# Substitutions in a minibinder against a phosphatase-like domain

The target was the beta-lactamase hydrolase-like protein phosphatase-like domain-containing protein from a Gammaproteobacteria bacterium.

Target sequence: MASEDIFNFIRIDENSLTAGQPSEDQLADLAKEGCDLILNLATIDPQYSLDDEEESCRSLGMTYLHIPVEWTAPKMEDYQAFKAAMEQAAGQKILVHCAANYRATAFYAVYAEQSLGWSNERADALIARIWESNPDWLMDDVWKEYIGVIRRKG

Starting minibinder sequence: MKFSEEFVEEVIKAYPPAMERFKETLEKFPNHPPEIAFAAYIAKKNLEDLGLSDSELNELVSAIIEELRK

The two are predicted to dock like this:
Amino acid sequence: MASEDIFNFIRIDENSLTAGQPSEDQLADLAKEGCDLILNLATIDPQYSLDDEEESCRSLGMTYLHIPVEWTAPKMEDYQAFKAAMEQAAGQKILVHCAANYRATAFYAVYAEQSLGWSNERADALIARIWESNPDWLMDDVWKEYIGVIRRKG
Amino acid sequence: MKFSEEFVEEVIKAYPPAMERFKETLEKFPNHPPEIAFAAYIAKKNLEDLGLSDSELNELVSAIIEELRK
């Protein structure tokens, strides 16, 4: 599928995709493939963001939701908004993305553990596919604590 | 490192808009692995016309990061 060329793309199942930042052409591919919702977890910056991703998604007939997660200060409210959006979109084909799939895999894995019956081992395996892909950029203490708190409260 | 410093410098000079954008990202997001990873991916795409293998491009991009951070 052409959407599988998106940076750091992971197909979790037929309806659940995670990735880094898609291009405009890749958003068009997602629309052709029946994607319903684009859920962006990145903050916006011209170095990696599209000019107007919301308008791009709207013009292609996809819903766009933006939950900006600050890399250095992720908040519990960010995850809670993500979880609520995923619950409302149950049954739809969804891409969860950020810049490089770090935030997306972490959020999806914890959500799947809390709501979709995933084991701890399966959730950890998804996180590891991205978060252990470069040994220079292993998960830091901020993200370990953040994810740990979310997992304890669920 | 498989690429000489001289070759890396020549590549940087040969791709001015792409390498300036890459340098700006490294300066703006020094402690943000995802933003750096995306920028490295874009830099790698801009270098595809060099005819290098995927693993050689990864090594070249790593060497470029070291050079741009000097």
């Amino acid at each position: 599928m052409a959407s599988e060329d998106i940076f750091n793309f992971i197909r979790i199942d037929e309806n659940s995709l995670t990735a880094g930042q898609p291009s405009e052409d890749q958003l068009a591919d997602l629309a052709k493939e029946g994607c319903d919702l684009i859920l962006n977890l990145a903050t916006i910056d011209p170095q990696y963001s599209l000019d107007d991703e919301e308008e791009s998604c709207r013009s292609l007939g996809m819903t766009y939701l933006h939950i900006p997660v600050e890399w250095t200060a992720p908040k519990m409210e960010d995850y809670q908004a993500f979880k609520a959006a995923m619950e409302q979109a149950a049954g739809q084909k969804i891409l969860v993305h950020c810049a490089a799939n770090y935030r997306a895999t972490a959020f999806y894995a914890v959500y799947a553990e809390q709501s979709l019956g995933w084991s701890n081992e399966r959730a950890d395996a998804l996180i590891a596919r991205i978060w252990e892909s470069n040994p220079d950029w292993l998960m830091d203490d901020v993200w370990k604590e953040y994810i740990g708190v979310i997992r304890r409260k669920g | 490192m498989k690429f000489s410093e001289e070759f890396v410098e020549e590549v940087i000079k040969a791709y001015p808009p792409a390498m300036e954008r890459f340098k700006e990202t490294l300066e703006k997001f020094p402690n943000h692995p995802p933003e750096i990873a995306f920028a490295a991916y874009i830099a790698k795409k801009n270098l595809e016309d060099l005819g290098l293998s995927d693993s050689e491009l990864n090594e070249l991009v790593s060497a470029i990061i070291e050079e741009l951070r000097k």

All structures and binding outcomes described here were predicted by computer, not measured.

## Trial 1: F29Q and N31Y

Both substitutions fell in a binder loop, where Phe29 rested against the target's Asp45, Gln47 and Tyr48, and Asn31 grazed target Trp71. The pair was judged a large loss for predicted binding. The variant could not be placed reliably on the target. Removal of the aromatic ring may have contributed, but the two effects were not separated.

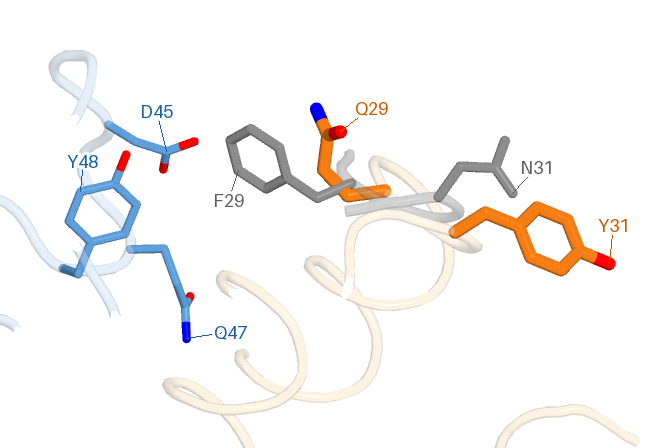
F29Q and N31Y with target Asp45, Gln47 and Tyr48, showing old side chains in gray, new ones in orange and target residues in blue. In every panel, a dashed line is a polar contact in that particular model; the text goes by what most predictions agree on, which may be fewer bonds.

## Trial 2: F38Y

Phe38, in binder helix 3, lay against target Phe7, Gln21 and Tyr48. With F38Y, affinity was expected to stay about where it was, and the parent sequence was kept. Tyrosine met the same partners, although binder Phe29 lost touch with target Tyr48. The ring probably did the work, with the hydroxyl adding little.

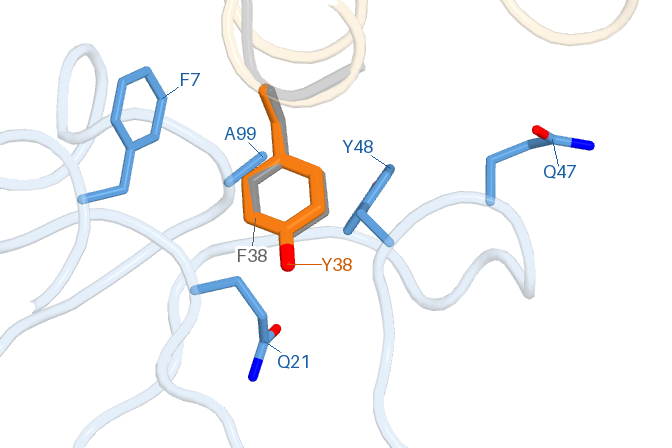
F38Y with target Phe7, Gln21 and Tyr48.

## Trial 3: P33E

Pro33, at the start of binder helix 3, contacted target Trp71 and Trp137. Grafting P33E onto the parent sequence left its modelled grip essentially unchanged, and it was not adopted. Glutamate hydrogen-bonded to target Tyr102, Asn134 and Trp137 but left Trp71, while binder Ala37 parted from target Trp137. The new polar bonds may simply have offset the lost packing.

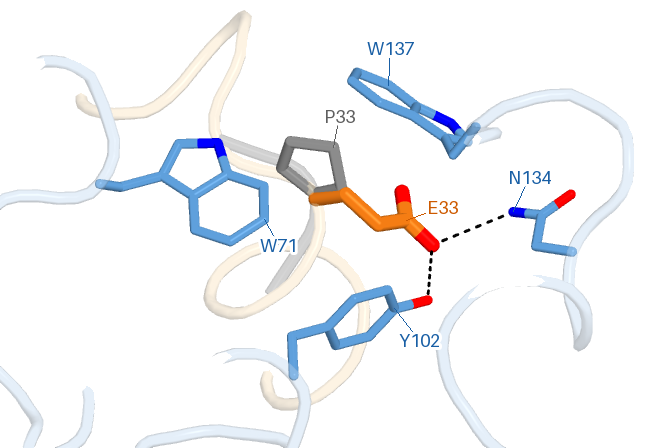
P33E with target Trp71, Tyr102, Asn134 and Trp137.

## Trial 4: I36M and F38I

In binder helix 3, Ile36 touched target Trp137, and Phe38 touched target Phe7, Gln21 and Tyr48. Together the substitutions amounted to a severe loss for predicted binding. No dependable complex emerged. A branched isoleucine may have been a poor replacement for a flat ring among aromatic partners, though the methionine could also have been responsible.

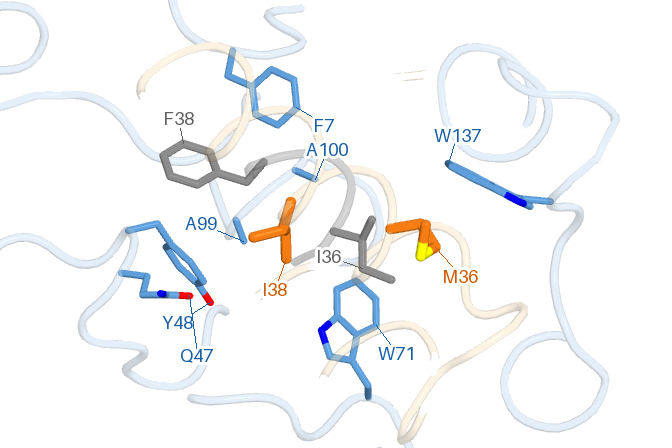
F38I and I36M with target Phe7, Tyr48, Trp71 and Trp137.

## Trial 5: E35S and Y41E

On the same binder helix, Glu35 formed a salt bridge with target Arg103 and leaned on Tyr48, while binder Tyr41 met target Phe7. With both replaced, affinity was predicted to fall sharply. The binding geometry was left uncertain. The pair removed a charge partner and put a carboxylate where a ring had packed, and either could have been costly.

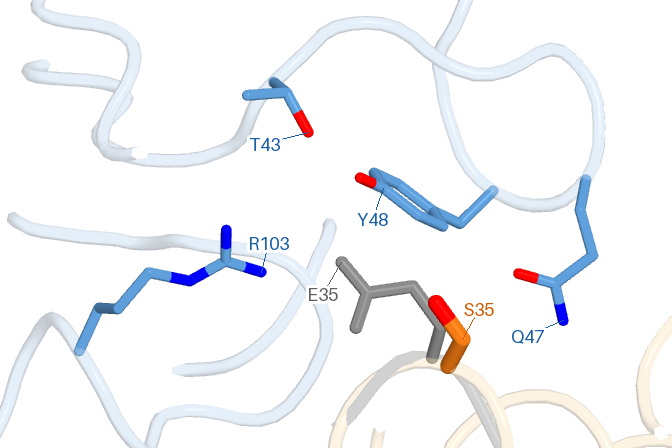
E35S with target Thr43, Gln47, Tyr48 and Arg103.

## Trial 6: E35Y

Binder Glu35, the partner of target Arg103 and Tyr48, was next changed alone. Introducing E35Y greatly loosened the parent sequence's predicted hold. Tyrosine hydrogen-bonded to target Thr43 and Tyr48 and contacted Tyr48 and Ala99, but the salt bridge was gone. Binder Lys28 and Phe29 also lost packing with target Asp45 and Tyr48, respectively. The new contacts apparently could not make up for the missing charge pair and the disturbance nearby.

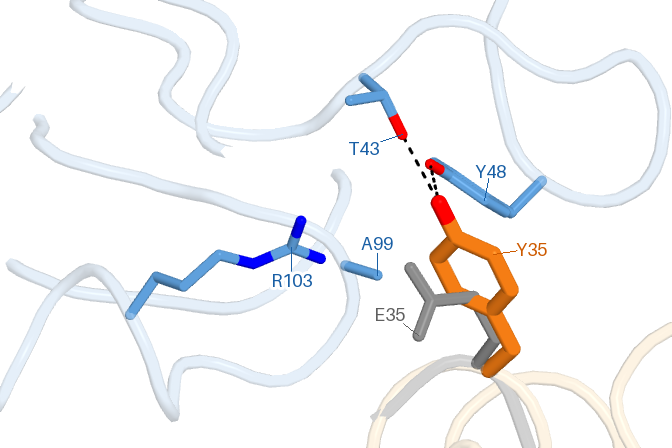
E35Y with target Thr43, Tyr48, Ala99 and Arg103.

## Trial 7: P34Y and F38Y

Pro34, early in binder helix 3, sat against target Trp71 and Tyr102, and binder Phe38 against target Phe7, Gln21 and Tyr48. The combination counted as a heavy loss for computed binding. It yielded no trustworthy bound structure. Because F38Y alone had been neutral, suspicion fell on position 34, where tyrosine was probably too bulky.

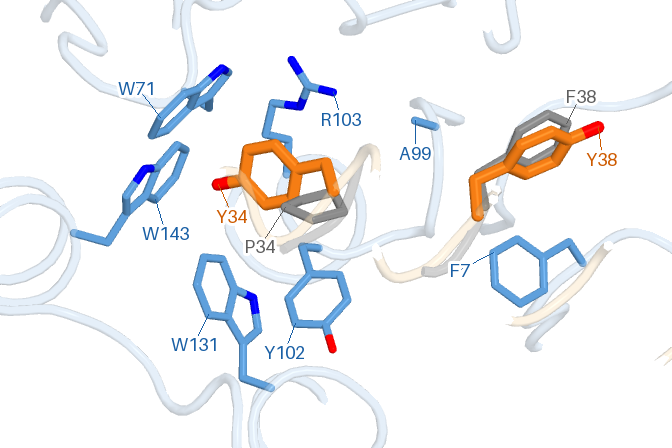
P34Y and F38Y with target Phe7, Trp71, Tyr102 and Arg103.

## Trial 8: F29L

The binder's loop residue Phe29 spanned target Asp45, Gln47 and Tyr48. With F29L, affinity was expected to decrease. Leucine only brushed Asp45, and binder Lys28 lost both its salt bridge and its packing with that residue, although binder Glu35 gained contact with target Ala99. The broad ring seemed to support this edge of the interface in a way that a smaller hydrophobic group could not.

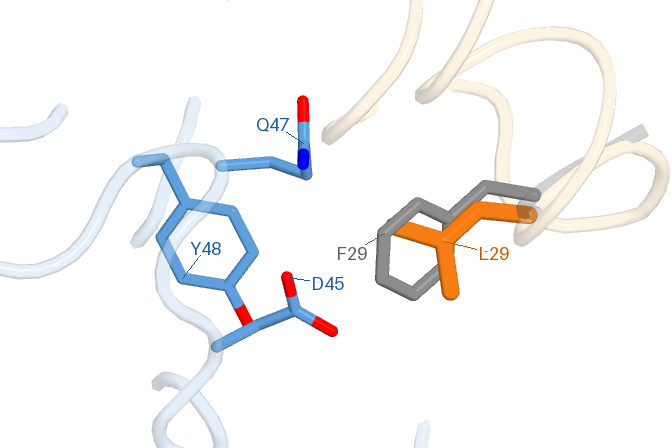
F29L with target Asp45, Gln47 and Tyr48.

## Trial 9: H32L and Y41V

His32, in the binder loop, rested on target Trp71, and Tyr41, in binder helix 3, on target Phe7. Adding both substitutions to the parent sequence markedly weakened its modelled grip. New contacts could not be assigned with confidence. Each change traded a ring for an aliphatic group opposite an aromatic partner, a plausible cost at either site.

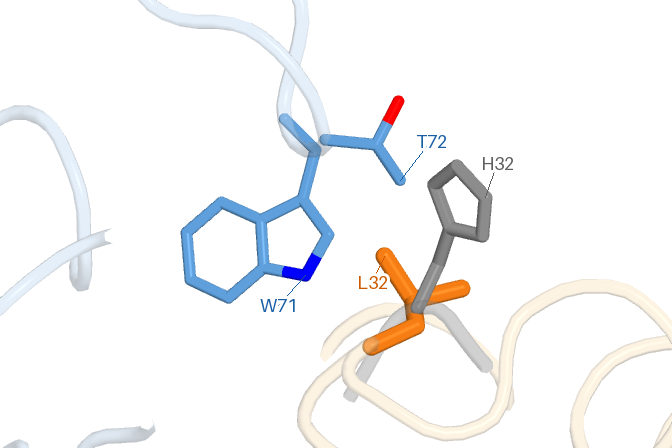
H32L with target Trp71 and Thr72.

## Trial 10: Y41K

Binder Tyr41, which lay against target Phe7, was then replaced on its own. Y41K registered as a loss for predicted binding. Lysine still reached Phe7 and nothing else shifted, so the contacts did not explain the result. A flexible, charged chain may have complemented the phenyl ring less well than tyrosine did.

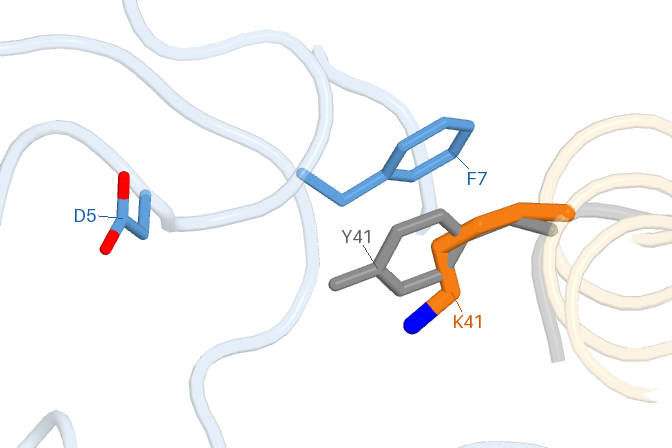
Y41K with target Asp5 and Phe7.

## Trial 11: P33Q

This trial returned to binder Pro33, beside target Trp71 and Trp137. With P33Q, affinity was predicted to drop steeply. No reliable binding mode was found. Since the similarly sized glutamate had been tolerated, neither bulk nor loss of proline was a sufficient explanation. Glutamate's charge or hydrogen bonding may have supplied a compensation that glutamine lacked.

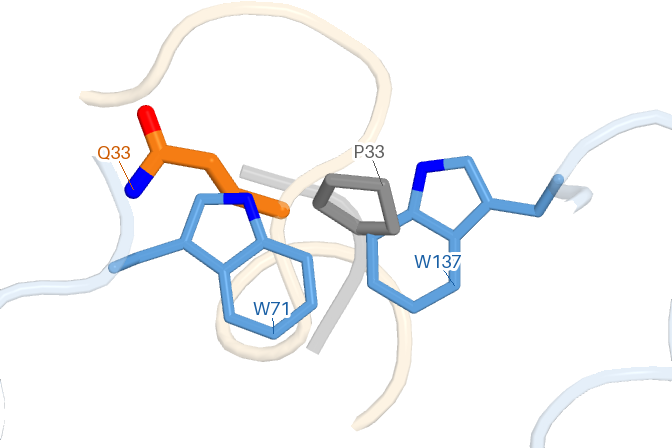
P33Q with target Trp71 and Trp137.

## Trial 12: P34E

Binder Pro34 contacted target Trp71 and Tyr102. Placing P34E in the parent sequence left its predicted hold much the same, and it was not retained. Glutamate hydrogen-bonded to the target backbone from Ala99 through Arg103, formed a salt bridge with Arg103 and added packing against Cys98, Ala99 and Ala100. However, binder Lys28 and Phe29 disengaged from target Asp45, and binder Glu35 came close to that like charge. These costs may have cancelled the gain.

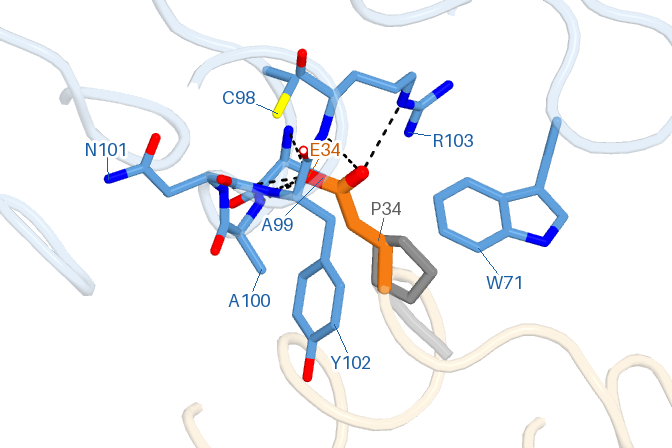
P34E with target Trp71 and Cys98 through Arg103.

## Trial 13: E24H

Glu24, in binder helix 2, made only marginal contact with target Gln47. E24H was assessed as a loss for modelled binding. Histidine found no lasting partner, and binder Lys28 and Phe29 lost packing with target Asp45 and Tyr48, respectively. The effect was probably indirect, perhaps through the positioning of the helix end and adjoining loop.

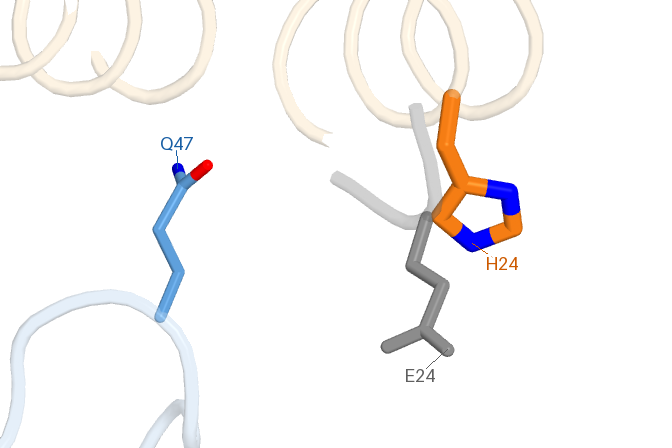
E24H with target Gln47.

## Trial 14: P34D

Binder Pro34, against target Trp71 and Tyr102, was changed to aspartate. With P34D, affinity was expected to increase, and the variant became the parent sequence.

Aspartate kept both partners, added packing with target Cys98, Ala99, Ala100 and Arg103, and formed a salt bridge with Arg103. It also hydrogen-bonded to the target backbone at Ala99, Ala100, Asn101 and Arg103. Elsewhere, binder Pro33 gained target Tyr102 and binder Phe38 gained target Ala99, while binder Phe29 lost target Gln47. A loop of backbone amides beside an arginine is a classic anion-binding site. Being shorter than glutamate, aspartate probably filled it without pulling the binder away from target Asp45.

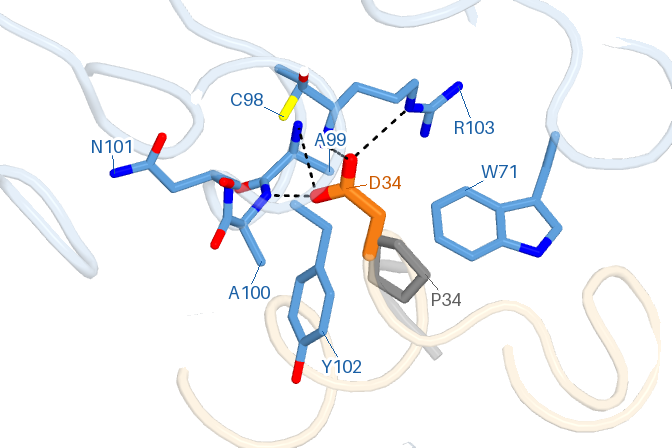
P34D with target Trp71 and Cys98 through Arg103.

## Trial 15: N31G and E35N

The binder's loop residue Asn31 skimmed target Trp71, and its Glu35 engaged target Tyr48 and Arg103. Grafting both substitutions onto the new parent sequence loosened its computed grip. The backbone of binder Gly31 hydrogen-bonded to target Trp71. Binder Asn35 stayed against target Tyr48 but offered Arg103 a hydrogen bond in place of the salt bridge. Binder Arg21 and Ala37 also lost their links to target Gln47 and Trp137, respectively. The missing charge was a likely cause, although glycine's flexibility could have contributed.

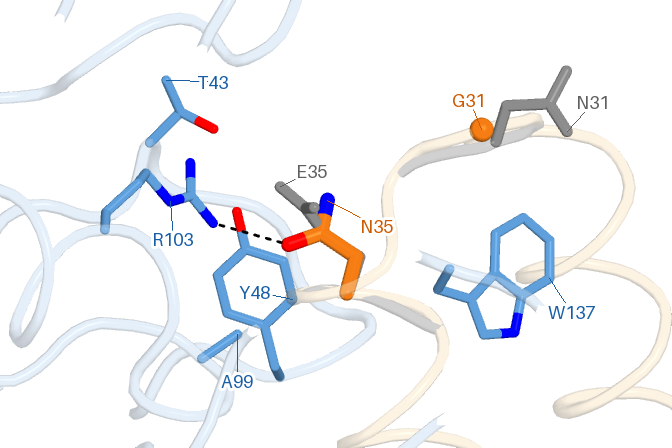
E35N and N31G with target Tyr48, Arg103 and Trp137.

## Trial 16: P33A and I65V

Binder Pro33 now touched target Trp71, Tyr102 and Trp137, and Ile65, in binder helix 4, also met Trp137. The pair was a gain for predicted binding, and both joined P34D in the parent sequence.

Ala33 kept proline's partners, whereas Val65 scarcely reached target Trp137. Binder Asp34 exchanged its hydrogen bond to the backbone of target Arg103 for one to that of Tyr102. Binder Glu35 gained a hydrogen bond to target Tyr48, and binder Ala37 settled against target Tyr102, while some packing with target Asp45 and Arg103 was lost. The smaller side chains may have let helix 3 seat more favorably, but neither substitution was tested alone.

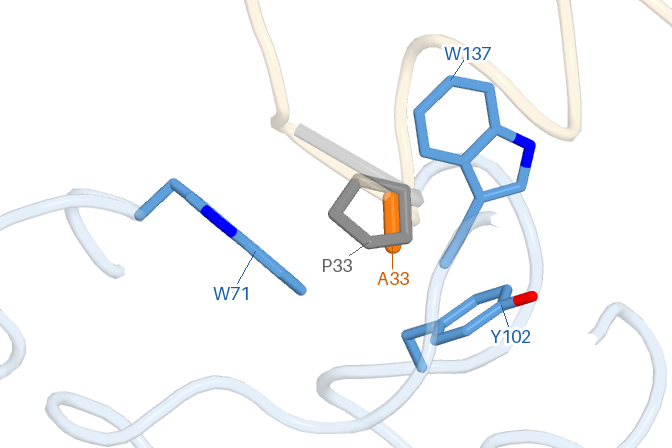
P33A with target Trp71, Tyr102 and Trp137.

## Trial 17: F38Y

In this parent sequence, binder Phe38 contacted target Phe7, Gln21, Tyr48 and Ala99. With F38Y, predicted affinity stayed roughly level, so phenylalanine was kept. Tyrosine preserved those contacts, and binder His32 additionally touched target Thr72. As before, the site appeared to accept the hydroxyl without benefiting from it.

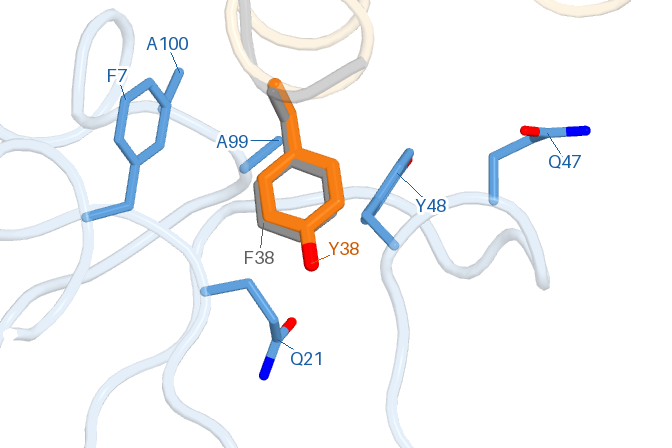
F38Y with target Phe7, Gln21, Tyr48 and Ala99.

## Trial 18: T25A and E35N

Thr25, in binder helix 2, hydrogen-bonded to target Gln47, while binder Glu35 bonded to target Tyr48 and paired with Arg103. Introducing both substitutions greatly weakened the parent sequence's predicted hold. The variant had no well-defined position on the target. Removing a hydroxyl and a charge together probably stripped away too much polar anchoring, though the share of each was unknown.

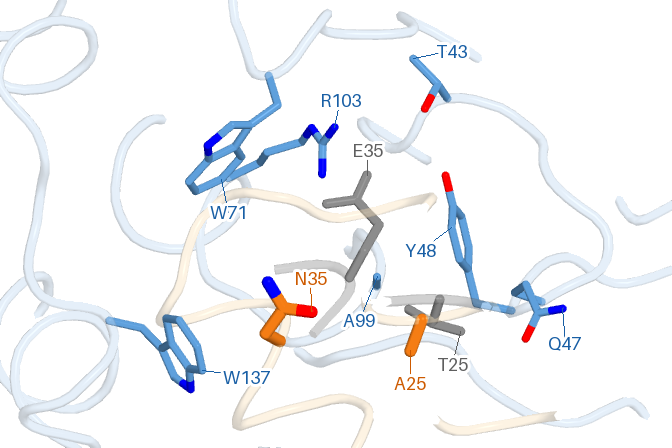
E35N and T25A, laid onto the earlier design's pose, with target Gln47, Tyr48 and Arg103.

## Trial 19: H32N

The binder's loop residue His32 lay against target Trp71. H32N came out as a loss for predicted binding. Asparagine still contacted Trp71, and binder Asp34 regained packing with target Arg103, so the contacts gave no clear explanation. The imidazole ring may have matched the tryptophan surface better than a small amide.

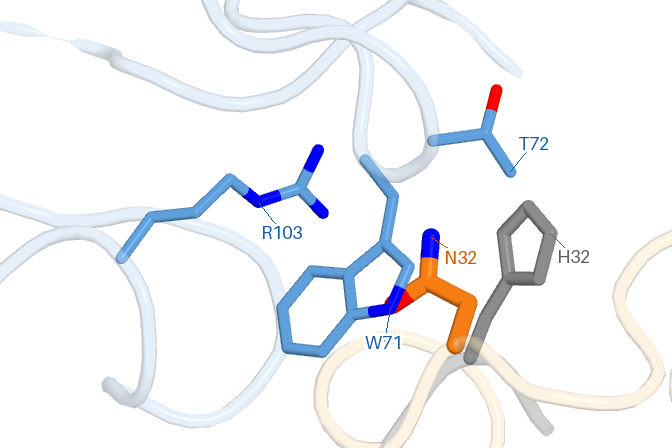
H32N with target Trp71, Thr72 and Arg103.

## The final design

The best design came from trial 16 and carried P33A, P34D and I65V. It was predicted to bind far better than the starting sequence, and its interface was modelled with confidence.

Final sequence: MKFSEEFVEEVIKAYPPAMERFKETLEKFPNHADEIAFAAYIAKKNLEDLGLSDSELNELVSAIVEELRK

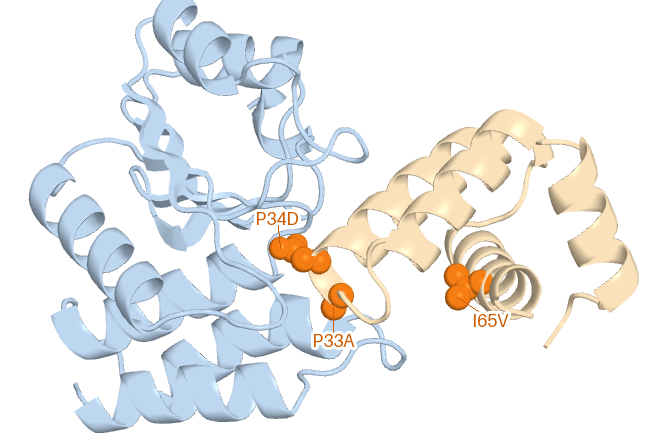
The final complex, with the target in pale blue, the binder in pale orange and the side chains that differ from the start as orange spheres.

## What the predictions favored

The predictions favored a short acidic side chain at binder position 34, reaching the backbone amides and arginine of the target's Cys98 to Arg103 segment. Aspartate helped, glutamate broke even, and tyrosine appeared too large. They also favored glutamate at binder position 35, paired with target Arg103, since every variant lacking it fared worse.

Around this charged center, the preferred binder residues were rings: Phe29 by target Asp45, His32 on target Trp71, phenylalanine or tyrosine at position 38 against target Phe7 and Tyr48, and Tyr41 on target Phe7. Binder Ala33 was favored in combination with Val65. At the edge, binder Arg21 and Thr25 hydrogen-bonded to target Gln47, and binder Lys28 paired with target Asp45.

The binder changes to avoid, on these predictions, were removing the charge at position 35, replacing the interface rings with nonaromatic side chains, and placing glutamine at position 33 or histidine at position 24.